# Editing a nanobody against a DUF1801 domain-containing protein

The starting design is a nanobody (VHH) modelled against a DUF1801 domain-containing protein from Microbacteriaceae. Nothing here was measured: both the structures and the effects on binding are computed. Numbering is sequential along each chain, not an antibody scheme.

Target sequence: MNSTKPSTPDQFFAGLPSGAKVALERLRAVIRTAVPEAEEVLGYGIPTYRLAGKPLVSLGAASKHLSLYVMDTAFADTHAERLAGFDASGGAIRFTPAAPLPADLVQWVVEERVRAVTAA

Starting nanobody: QVQLQESGGGLVQPGGSLRLSCAASGSTSPPDFMGWYRQVPGKERELVATINIFGGTEFADSARGRFTISRGNAKNTVYLQMNNLKPEDTAVYYCWSLFMSSSEGKTWGQGTQVTVSS

Backbone model:
Amino acid sequence: MNSTKPSTPDQFFAGLPSGAKVALERLRAVIRTAVPEAEEVLGYGIPTYRLAGKPLVSLGAASKHLSLYVMDTAFADTHAERLAGFDASGGAIRFTPAAPLPADLVQWVVEERVRAVTAA
Amino acid sequence: QVQLQESGGGLVQPGGSLRLSCAASGSTSPPDFMGWYRQVPGKERELVATINIFGGTEFADSARGRFTISRGNAKNTVYLQMNNLKPEDTAVYYCWSLFMSSSEGKTWGQGTQVTVSS
């Protein structure tokens, strides 16, 4: 245990500041419930969820905000009406521990990604 | 719009080192992800290393322990330090970037040749 850089998703979450950890652990739980068969890995250096090797979403933590990365950079344009009121652009939906994403939104995002990768 | 400029490739003897550089231009914010893929003729491109805007990294098994990846202070430049190079590292190395906050998405550089030959 001589490295502070995470090499697993569990290590990533363990290294987060308290507020960010609570907020992202909530998203982790929603994702795992919505797609229990998805593989959780440390892709791109962050928790990434894949179905049959295809990426669904990833979780990012910056100094001033958290991100739900939707692995489709057209997503915010495609779903602009549904994402109205959220801080979304491209494939990124940004939030803070003080203003968490609703669980039903996260579930919907993940389900849209599952449909996209299984329809292909 | 976003353009990637690669440099640093060349011919080197086995055991030698090279440092590849890549700069992203054409955007006011840095890419969320940058990194390197490589391609040997007749094969698909393969991951070498990725670094995200937060400093997290991912390496292919073949690169782990020999290569390091870093971003410049402005985070729009990525560097790949390749040490203890072997003939099997010979390939065209492609810089890669991804902006998650825009529909522009993924961009590839033109590639730079690395040749490791005794």

The binder surrounds the target's loop residue Y44, with F33, T50 and W96 packing against it while N52 and E58 hydrogen-bond to its backbone. The target's strand residue Y69 meets D32 and F33 of CDR1, F54 of CDR2 and M100 of CDR3. M100 also pairs backbones with the target's G91 and A92, and the adjacent S101 hydrogen-bonds to the target's S89 and R94.

## D32E/M100Y

D32E/M100Y is expected to reduce affinity sharply, and no reliable pose emerges. D32 had hydrogen-bonded to the target's Y69, while M100 lay against the target's Y69, T73 and G91. A longer acid and a rigid aromatic ring may crowd this shared site, although either could be responsible.

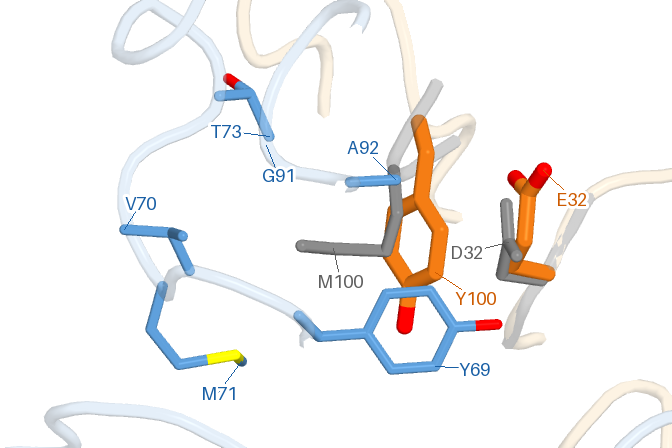
D32E/M100Y overlaid on the earlier pose near target Y69, T73 and G91, with old side chains gray, new ones orange and target residues blue. In every panel, a dashed line is a polar contact in that particular model; the text follows the consensus of the predictions, so the two can differ.

## G55K/L98M

With G55K/L98M, the modelled interaction gets stronger. Before and after, binder position 55 only grazes the target's K5, and position 98 its T73. Flexible methionine may settle more easily than branched leucine, but the contacts do not explain the gain. This design becomes the running best.

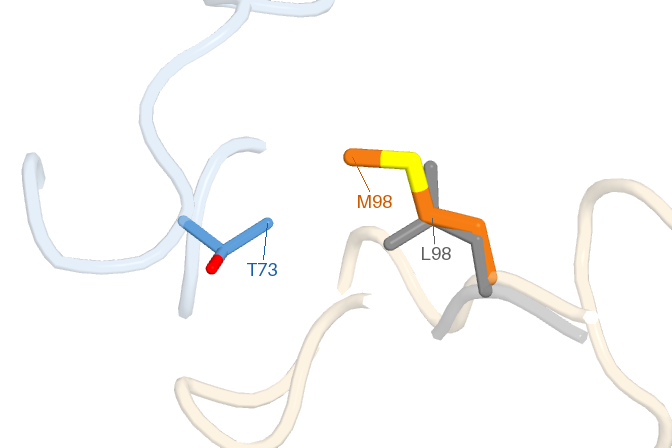
L98M beside the target's T73.

## F33R/M100G

F33R/M100G greatly weakens the modelled interaction, leaving the placement uncertain. F33 had bridged the target's Y44, I46 and Y69, and M100 in the running best also reaches the target's M71. One edit puts charge into a hydrophobic patch and the other removes a side chain, so both plausibly cost packing.

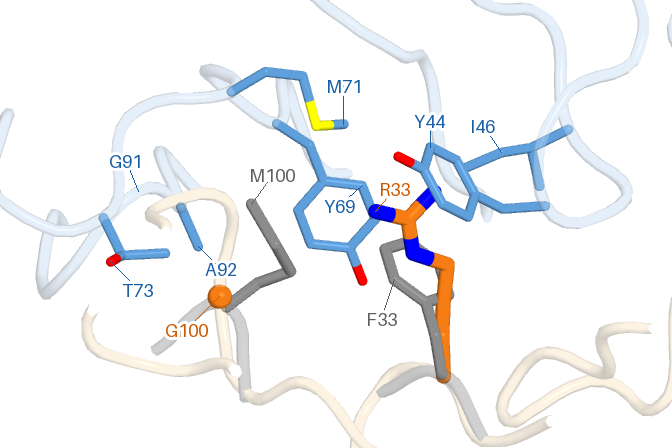
F33R/M100G overlaid on the earlier pose, with target Y44, I46, Y69 and M71.

## F99R/S101Y

A large loss of affinity is predicted for F99R/S101Y, which yields no trustworthy complex. F99 had only brushed the target's T73, whereas S101 bonded to its S89 and R94. Tyrosine may be too bulky there, or arginine may disturb the fold of CDR3.

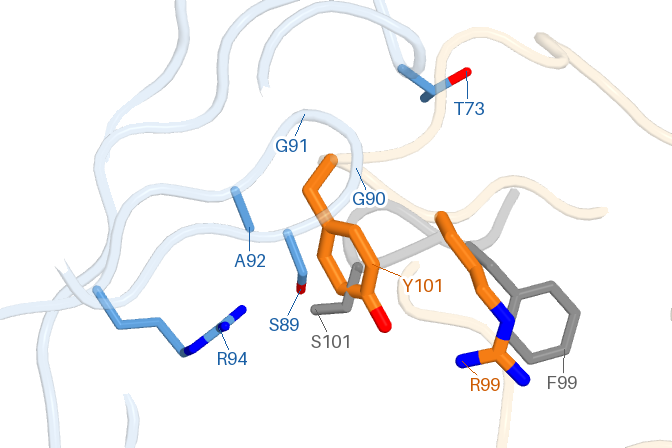
F99R/S101Y overlaid on the earlier pose, near target T73, S89 and R94.

## F54H/K55V

Under F54H/K55V, the modelled interaction becomes much weaker. H54 packs against the target's A61 as well as A62, which F54 already contacted, and V55 remains marginal to the target's K5. Farther away, M100 loses the target's M71 and S101 its bond to the target's R94, suggesting that a local gain comes at CDR3's expense.

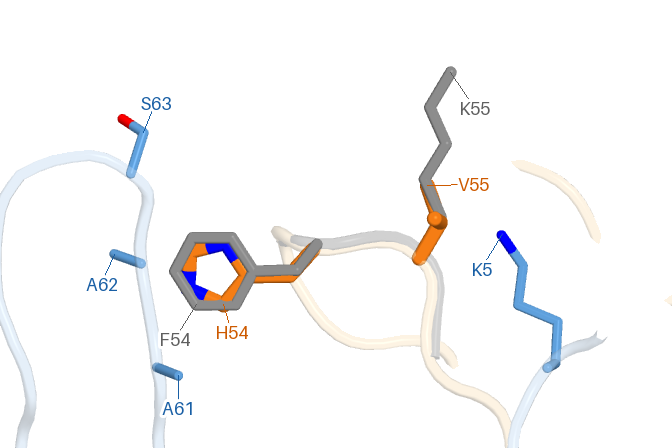
F54H/K55V with the target's K5, A61 and A62.

## N52V/T57D

N52V/T57D is expected to reduce affinity substantially, with no dependable pose. Valine's side chain cannot reproduce the hydrogen bond from N52 to the backbone of the target's Y44. That loss is a plausible cause, though aspartate also adds charge where T57 lightly touched the target's K5 and G45.

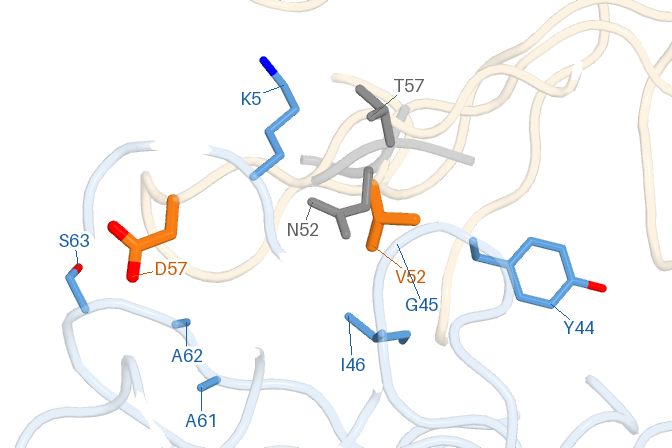
N52V/T57D overlaid on the earlier pose, beside target K5, Y44 and G45.

## G56M/S103N

The modelled interaction is far weaker with G56M/S103N, and its geometry is unresolved. G56 had skirted the target's Y44 and G45, and S103 its T73, D77 and G90. Both replacements are larger, so these lightly contacting positions may have little spare room.

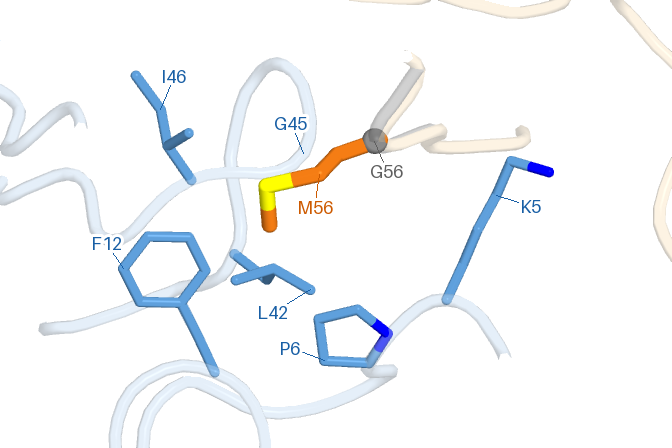
G56M overlaid on the earlier pose, near target L42, G45 and I46.

## E58K/G105P

For E58K/G105P, predicted affinity falls steeply and no convincing pose remains. E58 had rested on the target's G43 and bonded to its Y44 backbone. Lysine reverses the charge near the target's R50, which may be repulsive. Proline could separately constrain CDR3, where G105 grazed the target's T73.

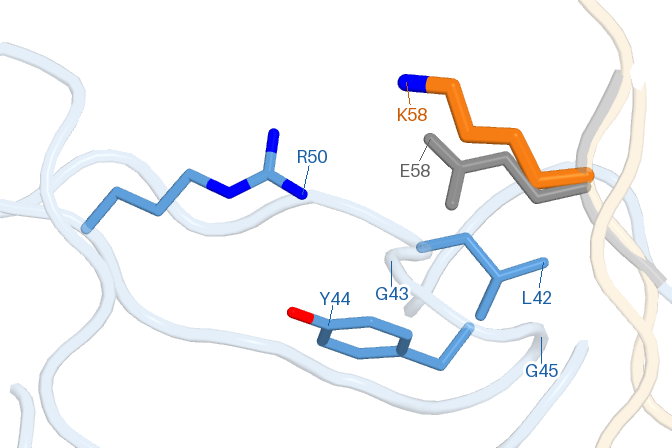
E58K overlaid on the earlier pose, with target G43, Y44 and R50.

## F54L/S102R

F54L/S102R is expected to enhance affinity. L54 gives up the packing of F54 on the target's A62 and just reaches its A61, while R102, like serine, skims the target's T73 and G90. Elsewhere, binder S103 gains a backbone hydrogen bond to the target's T73 and a hydrogen bond to its helical D77. The benefit may therefore be indirect, through a better-seated CDR3. Both edits join the running best.

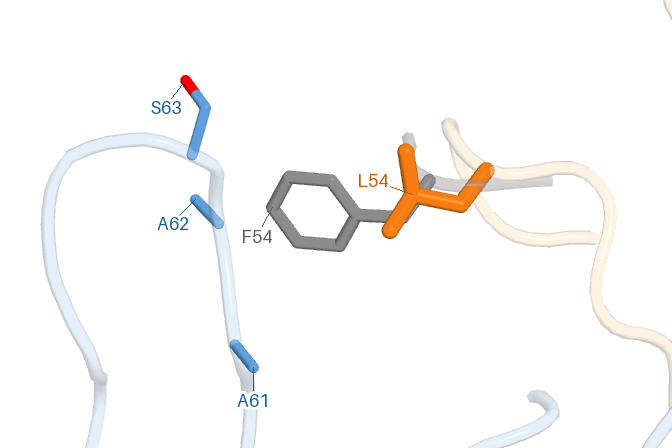
F54L near the target's A61, A62 and S63.

## L54Y/M100V

L54Y/M100V makes the modelled interaction much weaker, and the binder cannot be placed reliably. Short, branched valine probably cannot span the target's Y69, M71, T73 and G91 as methionine does. Tyrosine also restores bulk where L54 scarcely met the target's A61, so the cause remains ambiguous.

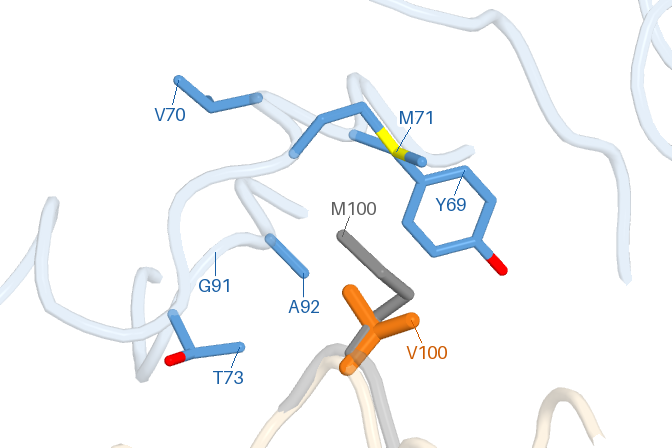
M100V with the target's Y69, M71, T73 and G91.

## N52S/F99L

Affinity is expected to drop markedly with N52S/F99L, for which the pose is uncertain. Serine is polar but may be too short to keep the bond from N52 to the target's Y44 backbone. F99 contributes little direct contact at the target's T73, although its ring could support the binder's own loop.

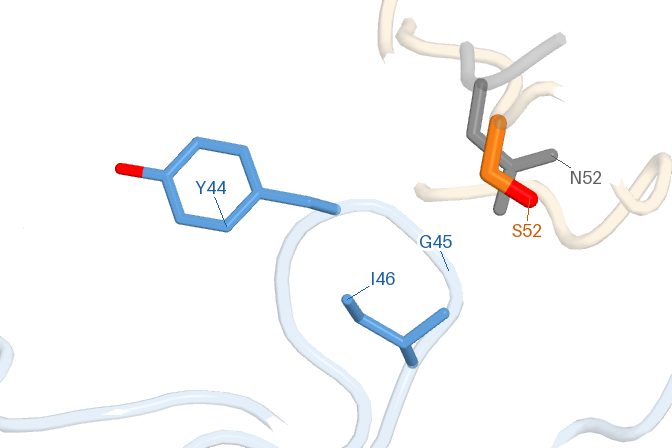
N52S beside the target's Y44, G45 and I46.

## T50P/S103T

T50P/S103T considerably weakens the modelled interaction. P50 still packs on the target's Y44, and T103 keeps the backbone bond to its T73 but loses the bond to its D77. Binder E58 loses a salt bridge with the target's R50, and M100 its packing on the target's T73 and G91. New contacts from binder D32 to target Y69 and binder L47 to target Y44 apparently do not compensate.

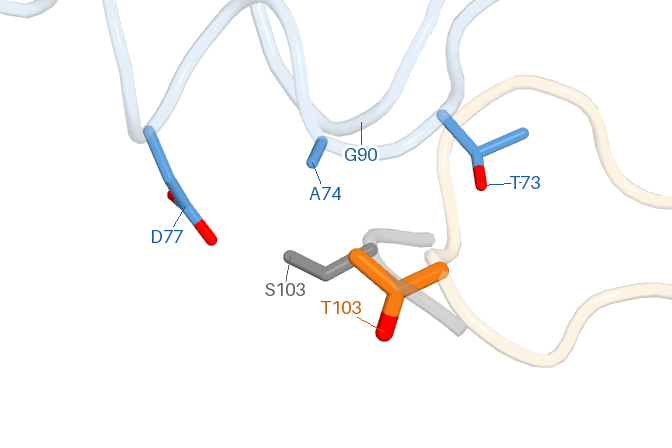
S103T with the target's T73, A74 and D77.

## F99Y/R102L

With F99Y/R102L, predicted affinity is far lower and no credible pose is found. Both original residues had only faint contact with the target's T73, and R102 with its G90 too. The edits add a hydroxyl and remove a charge, but the contacts offer no explanation for so large a loss.

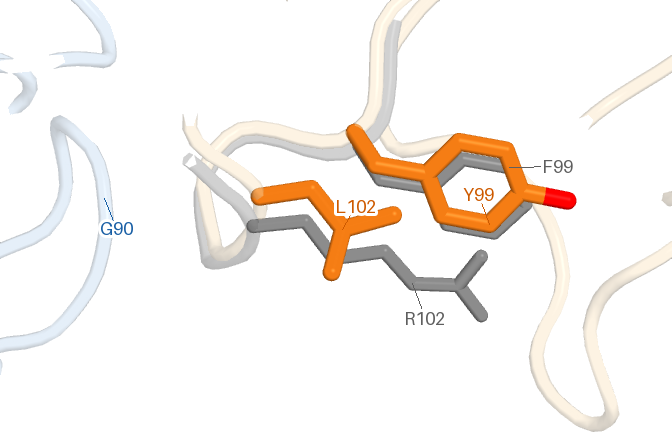
F99Y/R102L near the target's G90.

## G56E/G105P

G56E/G105P is expected to reduce affinity greatly, leaving the arrangement undetermined. The edits remove glycines lying near the target's Y44 and G45 in CDR2 and its T73 in CDR3. Glycine permits backbone shapes that other residues resist, which could explain this and the earlier designs altering either position.

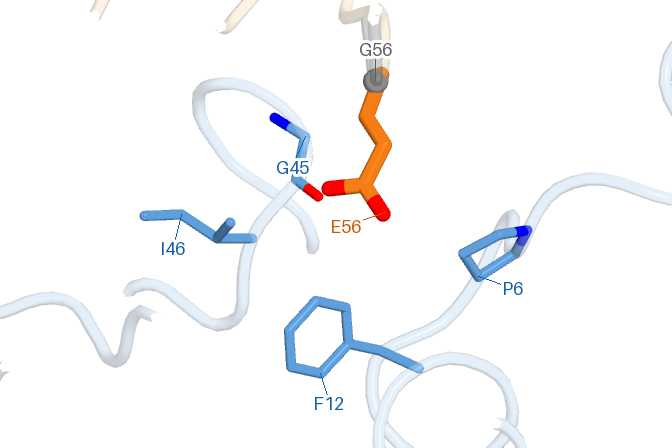
G56E overlaid on the earlier pose, near target P6, F12, G45 and I46.

## F33L/T57L

The modelled interaction weakens severely with F33L/T57L, and no pose is well supported. L33 remains hydrophobic but lacks the flat ring that F33 laid against the target's Y44, I46 and Y69. Shape may thus matter, though L57 also adds bulk where threonine grazed the target's L42 and G45.

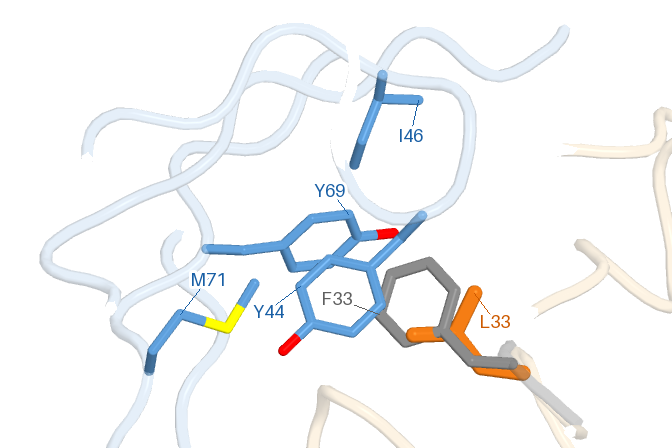
F33L overlaid on the earlier pose, with target Y44, I46 and Y69.

## T50V/S101D

T50V/S101D strengthens the modelled interaction. V50 preserves packing on the target's Y44, with a methyl in place of threonine's hydroxyl that may suit the aromatic ring. D101 keeps the backbone bond to the target's S89 but loses serine's bond to its R94. Longer-range attraction to that arginine is conceivable, but no salt bridge appears. The pair is carried into the running best.

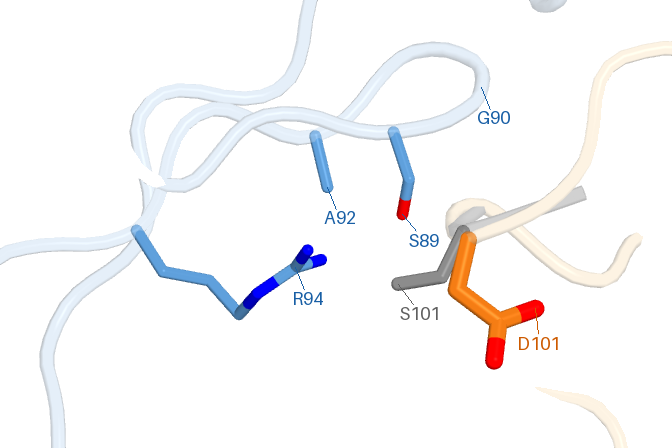
S101D with the target's S89, G90, A92 and R94.

## M100F/D101S

M100F/D101S is expected to reduce affinity by a wide margin. F100 retains the backbone pairing and packs on the target's Y69, M71 and G91, but loses its T73, while binder F33 loses the target's Y69. S101 keeps the backbone bond to the target's S89 without regaining its R94. Binder E104 and G105 gain backbone bonds to the target's T73, yet the rigid ring, the lost charge or both seem to outweigh them.

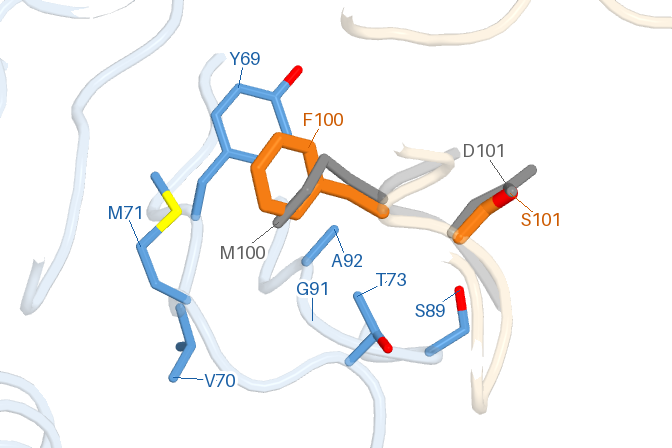
M100F/D101S with the target's Y69, M71, T73 and S89.

## The final design and what the target favors

The best design overall carries T50V/F54L/G55K/L98M/S101D/S102R. Its modelled interaction is far stronger than the starting design's, and its interface is predicted with confidence.

Final nanobody: QVQLQESGGGLVQPGGSLRLSCAASGSTSPPDFMGWYRQVPGKERELVAVINILKGTEFADSARGRFTISRGNAKNTVYLQMNNLKPEDTAVYYCWSMFMDRSEGKTWGQGTQVTVSS

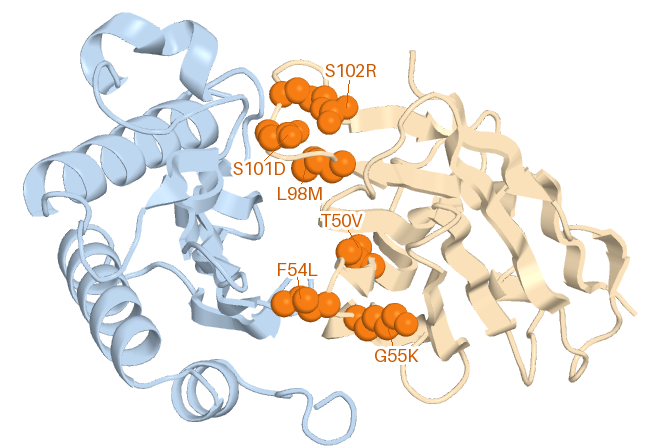
The final complex, with the target pale blue, the binder pale orange and side chains that differ from the start as orange spheres.

Around the target's Y44, the predictions favor hydrophobic packing from the binder's aromatic F33 and W96 and compact V50. They also favor hydrogen-bonding side chains with enough reach to meet that residue's backbone: binder N52, and the acidic E58, which additionally pairs with the target's R50.

In CDR3, they favor flexible, hydrophobic M100 across the target's Y69, M71, T73 and G91, with its backbone paired to the target's G91 and A92. Binder M98 packs on the target's T73, D101 holds its S89 through the backbone, and small, polar S103 links its T73 and D77. Binder L54, K55 and R102 accompany predicted gains despite little direct contact.

The predictions argue against replacing binder F33, N52 or M100, reversing the charge at 58, enlarging 103, or disturbing F99 and the glycines at 56 and 105. Because every design changes two residues together, these preferences are inferences, and no single edit can take the credit or the blame.